Client: What is the target, and where is its site?

Consultant: It is a DUF4168 domain-containing protein from an unclassified Sphingomonas. The site spans several helices and the C-terminal tail.

Client: Here is the target: MAMTKCLIGPAAAFSAVVWPAAIPAQDAPLNPSYSQRDIHQYASALFEILAVRRVADGRLKAAPAAERPLIQRQAQTAMTTILAKHGLDEASFNRITAEVQRRPALRRDVRQQVMREGVGF

And the starting design, an 87-residue minibinder: MSREERFEAFVELMAELLREDEGEEAEEVREEYSVEELIEFLRELGKKYSEVIEFLIKMSPTPEESKEFFREMLRLFRRYMERRRAA

The predicted pose of the binder on its target:
């Protein structure tokens, strides 16, 4: 049976523009530990950032070229505010993002937390 | 491929997985709900959360993680349907 059909196939066309620019690897502890609170803060921020991204994308599609830099700046400011609200900044958010990309167990924890945040649909 | 087309491809893949998956969660969903109801749910979800869904697909890069994500989406679908019933 073709039960192993992978969602990754459609994801090959998937845009990676959702996250802020990744910071190159730094001298950080190998396999840093993340508490449930750390994961919750990250996932909550990420969920809100993705919502800002979607609204901004809609605005950019409708906007004249002259308005696009303002829309992008407003979205960036909103994202920075969201990070601060959750006890994060760009550096810490990007560091966790890099770890999520490398560590399957962390990916699972973040995925599950994001799904929990989105249940209010 | 446009974002809308990618999301529809995801909807079609989810529907195919629900029809074919032999796992307990897929069997339970098929007993309670139709594939068409799942499709409607995913399209409604995509109106607000398509970028979140694409992120979650990206966070499921291996076949094993994709299967986990499929099951997580089925659990979300069941919660959504139960809430609608209670409303």
């Amino acid at each position: 049976m073709a039960m192993t059909k992978c969602l990754i196939g459609p994801a090959a066309a998937f845009s990676a523009v959702v996250w802020p620019a990744a910071i190159p690897a730094q001298d950080a502890p190998l396999n840093p530990s993340y508490s449930q609170r750390d994961i919750h803060q990250y996932a909550s921020a990420l969920f809100e950032i993705l919502a800002v991204r979607r609204v901004a994308d809609g605005r950019l599609k409708a906007a004249p070229a002259a308005e696009r830099p303002l829309i992008q700046r407003q979205a960036q400011t909103a994202m920075t505010t969201i990070l601060a609200k959750h006890g994060l900044d760009e550096a810490s958010f990007n560091r966790i993002t890099a770890e999520v990309q490398r560590r399957p167990a962390l990916r699972r924890d973040v995925r599950q937390q994001v799904m929990r945040e989105g249940v209010g649909f | 491929m446009s974002r809308e087309e990618r999301f529809e491809a995801f909807v079609e893949l989810m529907a195919e997985l629900l029809r074919e998956d032999e796992g307990e969660e897929a069997e339970e969903v098929r007993e309670e709900y139709s594939v068409e109801e799942l499709i409607e749910f995913l399209r409604e979800l995509g109106k607000k959360y398509s970028e979140v869904i694409e992120f979650l697909i990206k966070m499921s890069p291996t076949p094993e993680e994709s299967k986990e994500f499929f099951r997580e989406m089925l659990r979300l679908f069941r919660r959504y349907m139960e809430r609608r019933r209670a409303a």

What are the outcomes based on?

Consultant: Structures and binding outcomes alike are computed predictions, not measurements. Each variant edits the running best binder and is compared with it.

Client: What does F55V/L56E/K58P do?

Consultant: Predicted affinity falls sharply, leaving no reliable placement. In binder helix 4, F55 originally rests against target L46 and L50, and L56 against target R111, V114 and M115. Lost bulk, a buried charge or a helix-breaking proline could each be responsible.

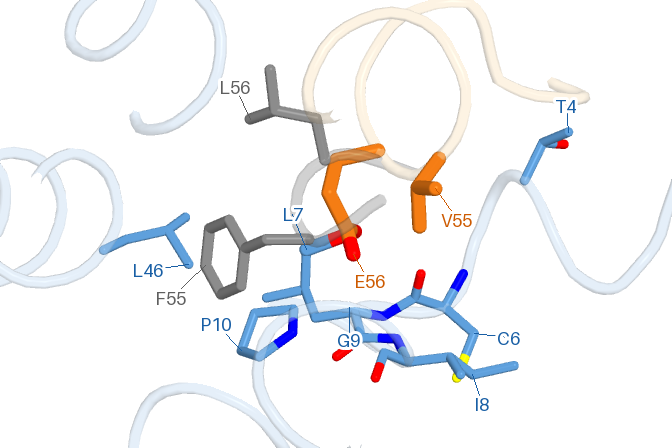
L56E and F55V near target L7 and L46, with old side chains gray, new ones orange and target residues blue. Each close-up shows one of several predicted models, with close polar atoms joined by dashes; the text follows the consensus of the predictions, so the two can differ.

Client: And F55V/S60P/T62V?

Consultant: Predicted binding is far weaker, again without a dependable pose. Binder loop residues S60 and T62 only graze the target beforehand. The shared F55V is a suspect, but neither variant isolates it.

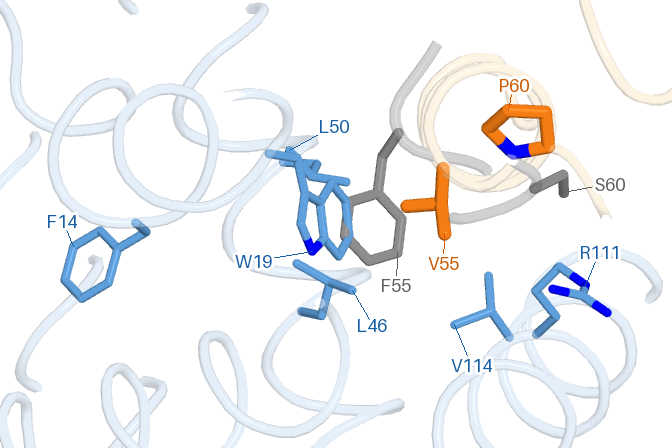
F55V and S60P near target L46, L50 and R111.

Client: What about L13E/M59F/R79K?

Consultant: Predicted affinity holds level, so the starting design stays. Binder F59 keeps methionine's contacts with target V100, R107 and R111 and adds Q101, while binder position 13 loses target L7. An aromatic ring seems tolerable at 59, at least in this combination.

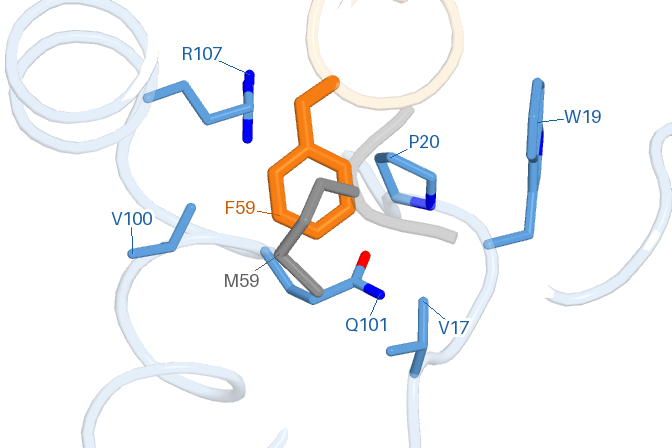
M59F near target V100, Q101 and R107.

Client: How does F55M fare?

Consultant: The modelled interface improves, making this the running best. Methionine keeps target L50 and trades L46 for W19, which binder K58 now also touches. A flexible hydrophobic chain may fit here more easily than a rigid ring.

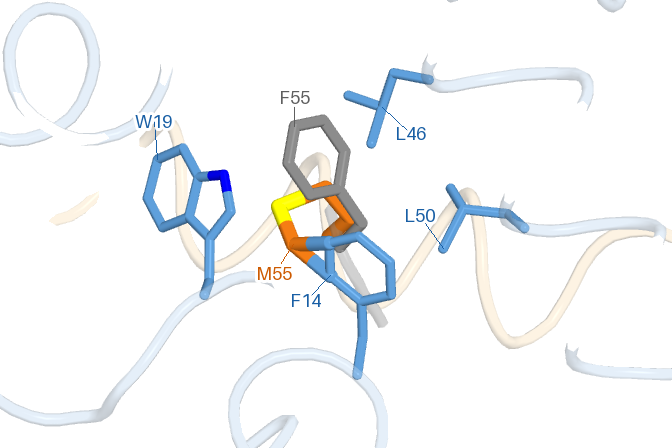
F55M near target W19, L46 and L50.

Client: What happens with R83A?

Consultant: Predicted binding is about the same, and the edit is dropped. In binder helix 5, R83 only brushes target V119, so alanine probably gives up little.

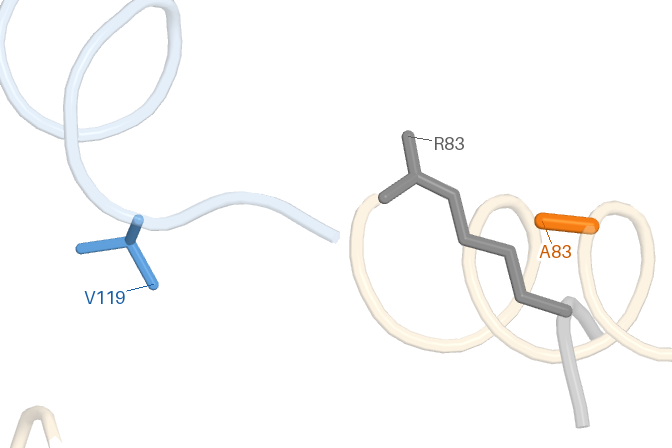
R83A near target V119.

Client: And S66Y?

Consultant: The modelled interface is comparable, so serine stays. Neither side chain makes lasting target contact from this helix 5 position.

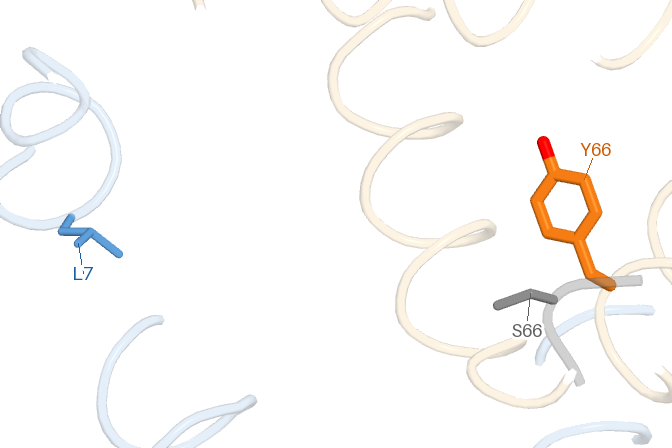
S66Y near target L7.

Client: What about L13M?

Consultant: Predicted affinity hardly moves, and leucine stays. Neither residue steadily engages the target from binder helix 1.

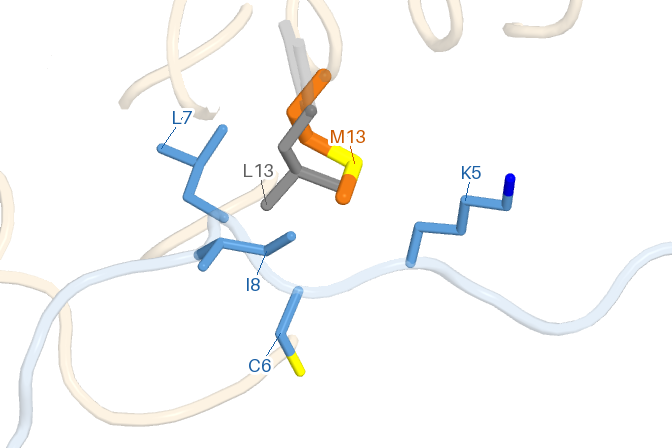
L13M near target K5 and L7.

Client: What does M59V do?

Consultant: The modelled interface deteriorates badly. Valine retains contact with target W19 and R111 and gains R107, but loses V110 and the backbone hydrogen bond to R111. Its short, branched side chain probably lacks the reach, and suits a helix less well.

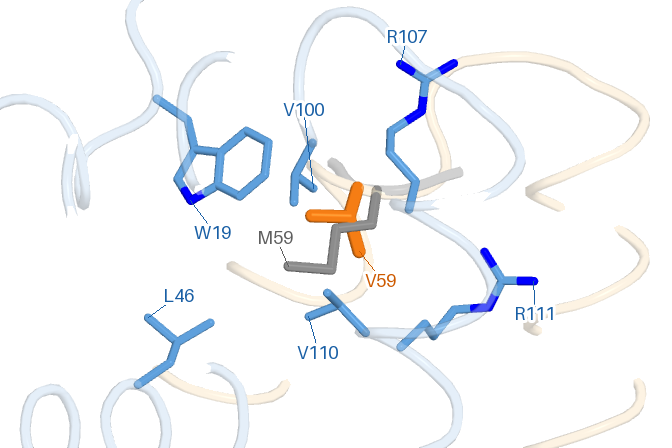
M59V near target W19, R107, V110 and R111.

Client: How about K58W?

Consultant: Predicted binding is much weaker. Tryptophan keeps lysine's contact with target W19 and adds Q101, so the contacts do not explain the drop. Its bulk might disturb how binder helix 4 sits.

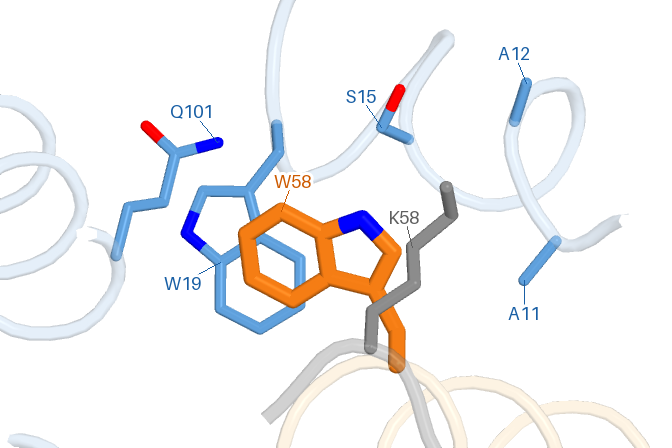
K58W near target W19 and Q101.

Client: And E51I?

Consultant: Predicted affinity rises, and the running best becomes E51I/F55M. In binder helix 4, E51 forms a salt bridge with target R53 but lies near negatively charged target D57. With the pose shifted, isoleucine lies against target L50, R53 and R54. Relieving repulsion and adding nonpolar contact plausibly outweigh the lost bridge.

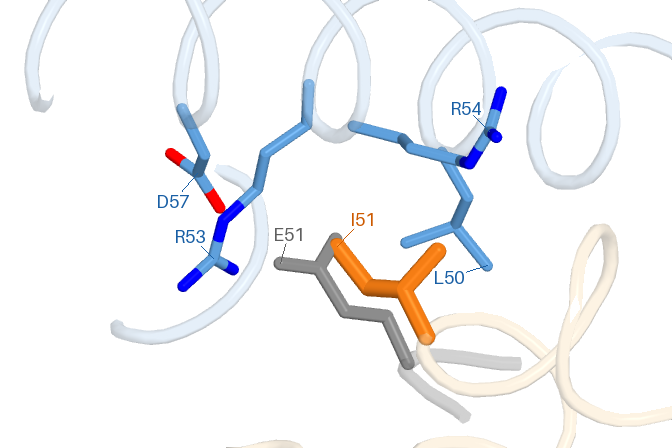
E51I near target L50, R53, R54 and D57.

Client: What comes of L13M/K48R/P63D?

Consultant: Predicted binding is essentially unchanged, and none is kept. Binder R48, in helix 3, gains a backbone hydrogen bond with target R54, but binder M13 only skims target M3, and binder D63 finds no regular partner.

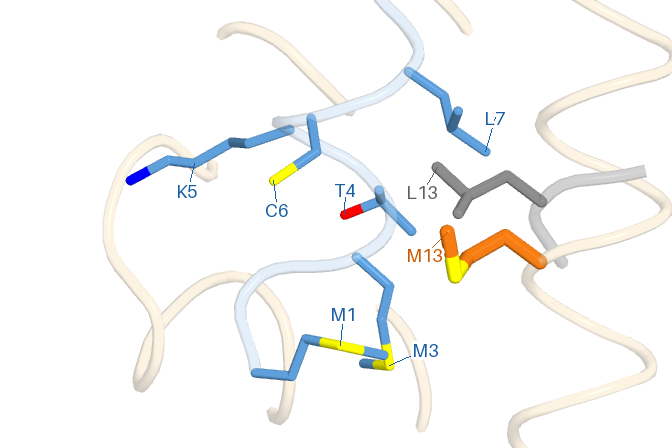
L13M near target M3 and L7.

Client: What about S50P?

Consultant: Predicted affinity stays level, so serine remains. At the start of binder helix 4, proline meets target R54, where serine has no steady contact. The pose shifts and binder R3 loses its salt bridge to target D57, so gains and losses may cancel.

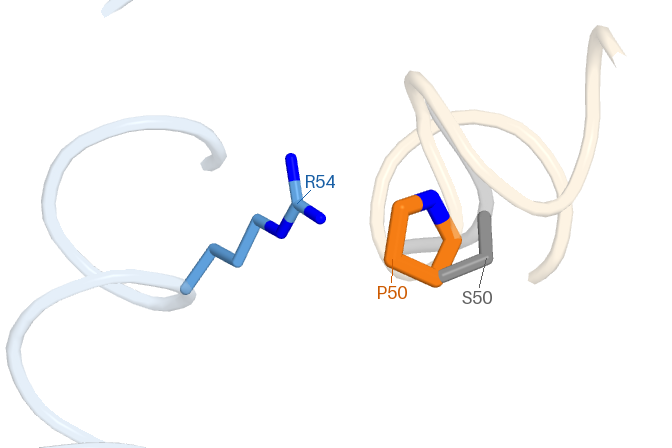
S50P near target R54.

Client: And K58F?

Consultant: The modelled interface deteriorates. Binder K58 has no persistent partner in the running best; phenylalanine reaches target V17, while binder E72 loses target M115. Together with K58W, this suggests that aromatic bulk is unwelcome here even when it adds contact.

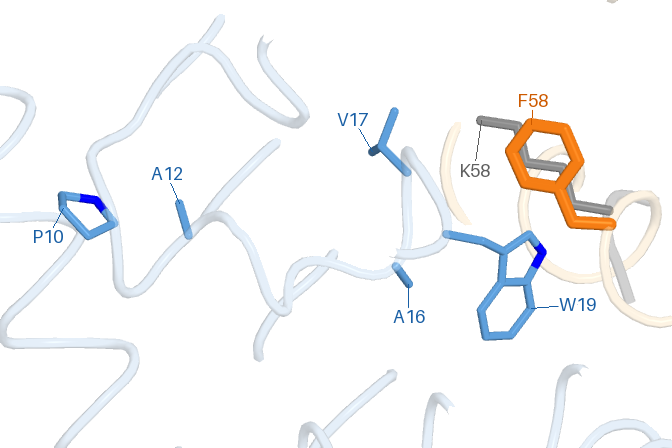
K58F near target V17 and W19.

Client: How does P61K fare?

Consultant: Predicted affinity falls. Like the proline in this binder loop, lysine touches target R107, and it adds a hydrogen bond to the backbone of target Q101 as the pose shifts. Positive charge beside that arginine, or a looser loop, may cost more than the bond provides in this setting.

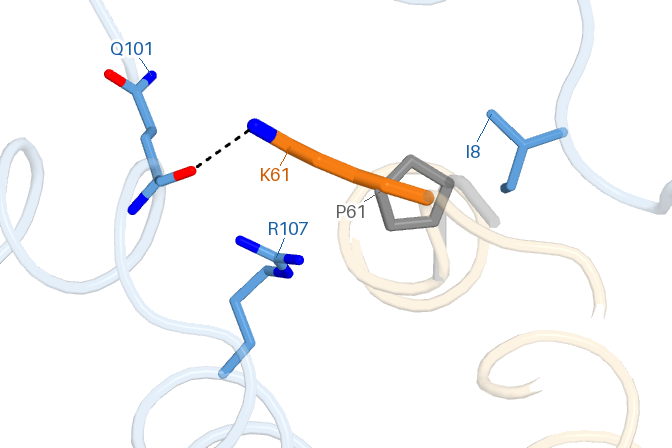
P61K near target Q101 and R107.

Client: What does S66L do?

Consultant: Predicted binding is much the same, and the edit is set aside. The pose shifts, but leucine, like serine and tyrosine, finds no stable contact.

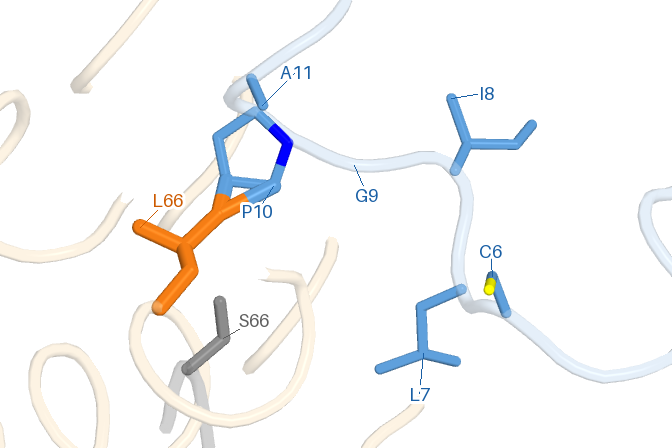
S66L near target L7 and I8.

Client: And V52A/P61K/F69L?

Consultant: Predicted binding is stronger, and all three join the running best. The pose shifts: binder position 52 leaves target F47 and L50 for G118, and binder position 69 releases target R111 and M115. Binder K61 contacts target Q101 and R107 as it does alone. Since P61K alone lowers predicted affinity, one or both smaller side chains probably help the binder reseat, though their roles cannot be separated.

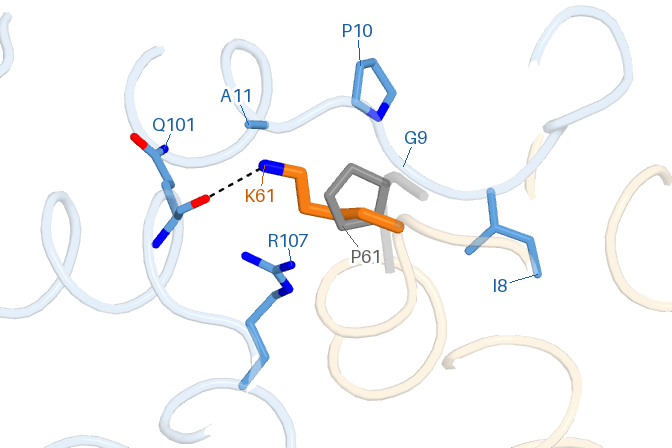
P61K near target I8, Q101 and R107.

Client: What happens with S50W?

Consultant: Predicted affinity falls steeply. In the current pose, binder S50 hydrogen-bonds to target R54 through both backbone and side chain. Tryptophan merely leans on that arginine, which also loses its contact with binder I51 and its salt bridge with binder E54. The large ring apparently disrupts this network.

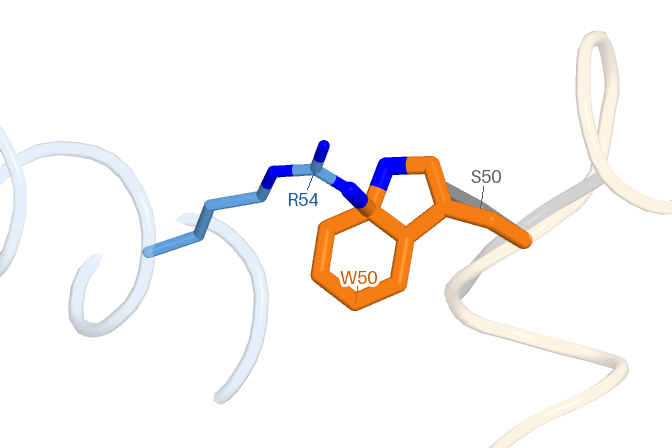
S50W near target R54.

Client: How about E65Q?

Consultant: The modelled interface deteriorates greatly. From binder helix 5, E65 forms salt bridges with target R107 and R111, whereas glutamine only rests against R107. The two side chains are similar in size, so the lost charge is the likely cause.

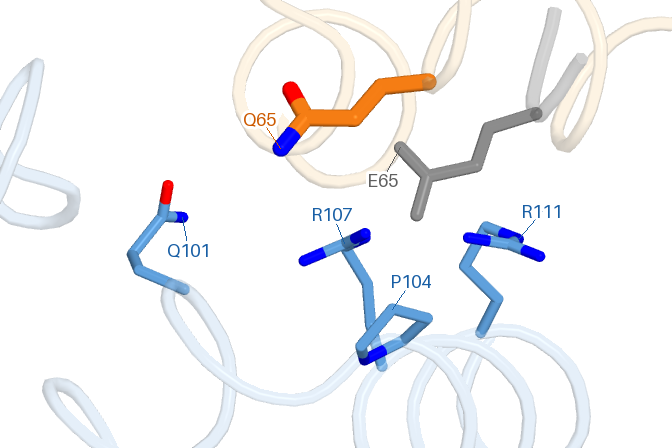
E65Q near target R107 and R111.

Client: Which design comes out best overall?

Consultant: The one carrying E51I/V52A/F55M/P61K/F69L, with far stronger predicted binding than the start and a confidently modelled interface: MSREERFEAFVELMAELLREDEGEEAEEVREEYSVEELIEFLRELGKKYSIAIEMLIKMSKTPEESKELFREMLRLFRRYMERRRAA

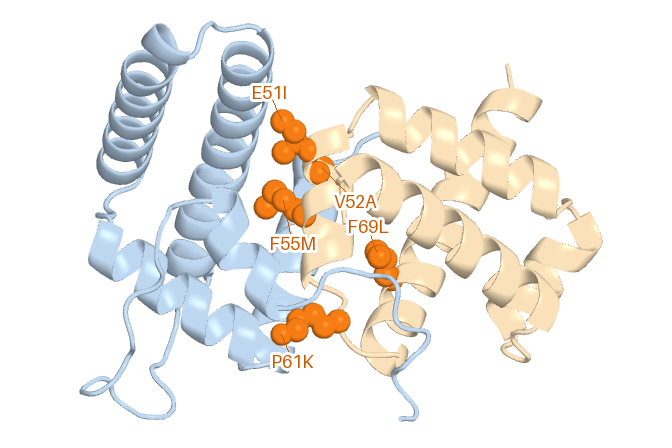
The final complex, with the target pale blue, the binder pale orange and side chains that differ from the start as orange spheres.

Client: So what does this target want from a binder?

Consultant: The predictions favor a hydrophobic face on binder helix 4. Isoleucine at 51 covers target F47, L50, A51 and R54; flexible methionine at 55 meets target A43, L46, F47 and V114; leucine at 56 meets target R111, V114 and M115; and a long side chain at 59 reaches target V100, R107, V110 and R111. Binder F41, L45 and Y80 surround target F121, and binder M73 and L76 cover target M115, though no variant tests them.

Around that core, the predictions favor polar partners for the target's arginines: a negative charge at binder 65 for target R107 and R111, and, in the final pose, a small hydrogen-bonding residue at binder 50 for target R54. Binder A52, K61 and L69 are supported only as a set, and the edits tried at binder 13, 66 and 83 make little difference. The predictions argue against aromatics at binder 58, tryptophan at 50, valine at 59, lysine at 61 on its own and neutralizing 65, and they suggest caution with combinations that pair valine at 55 with a nearby proline.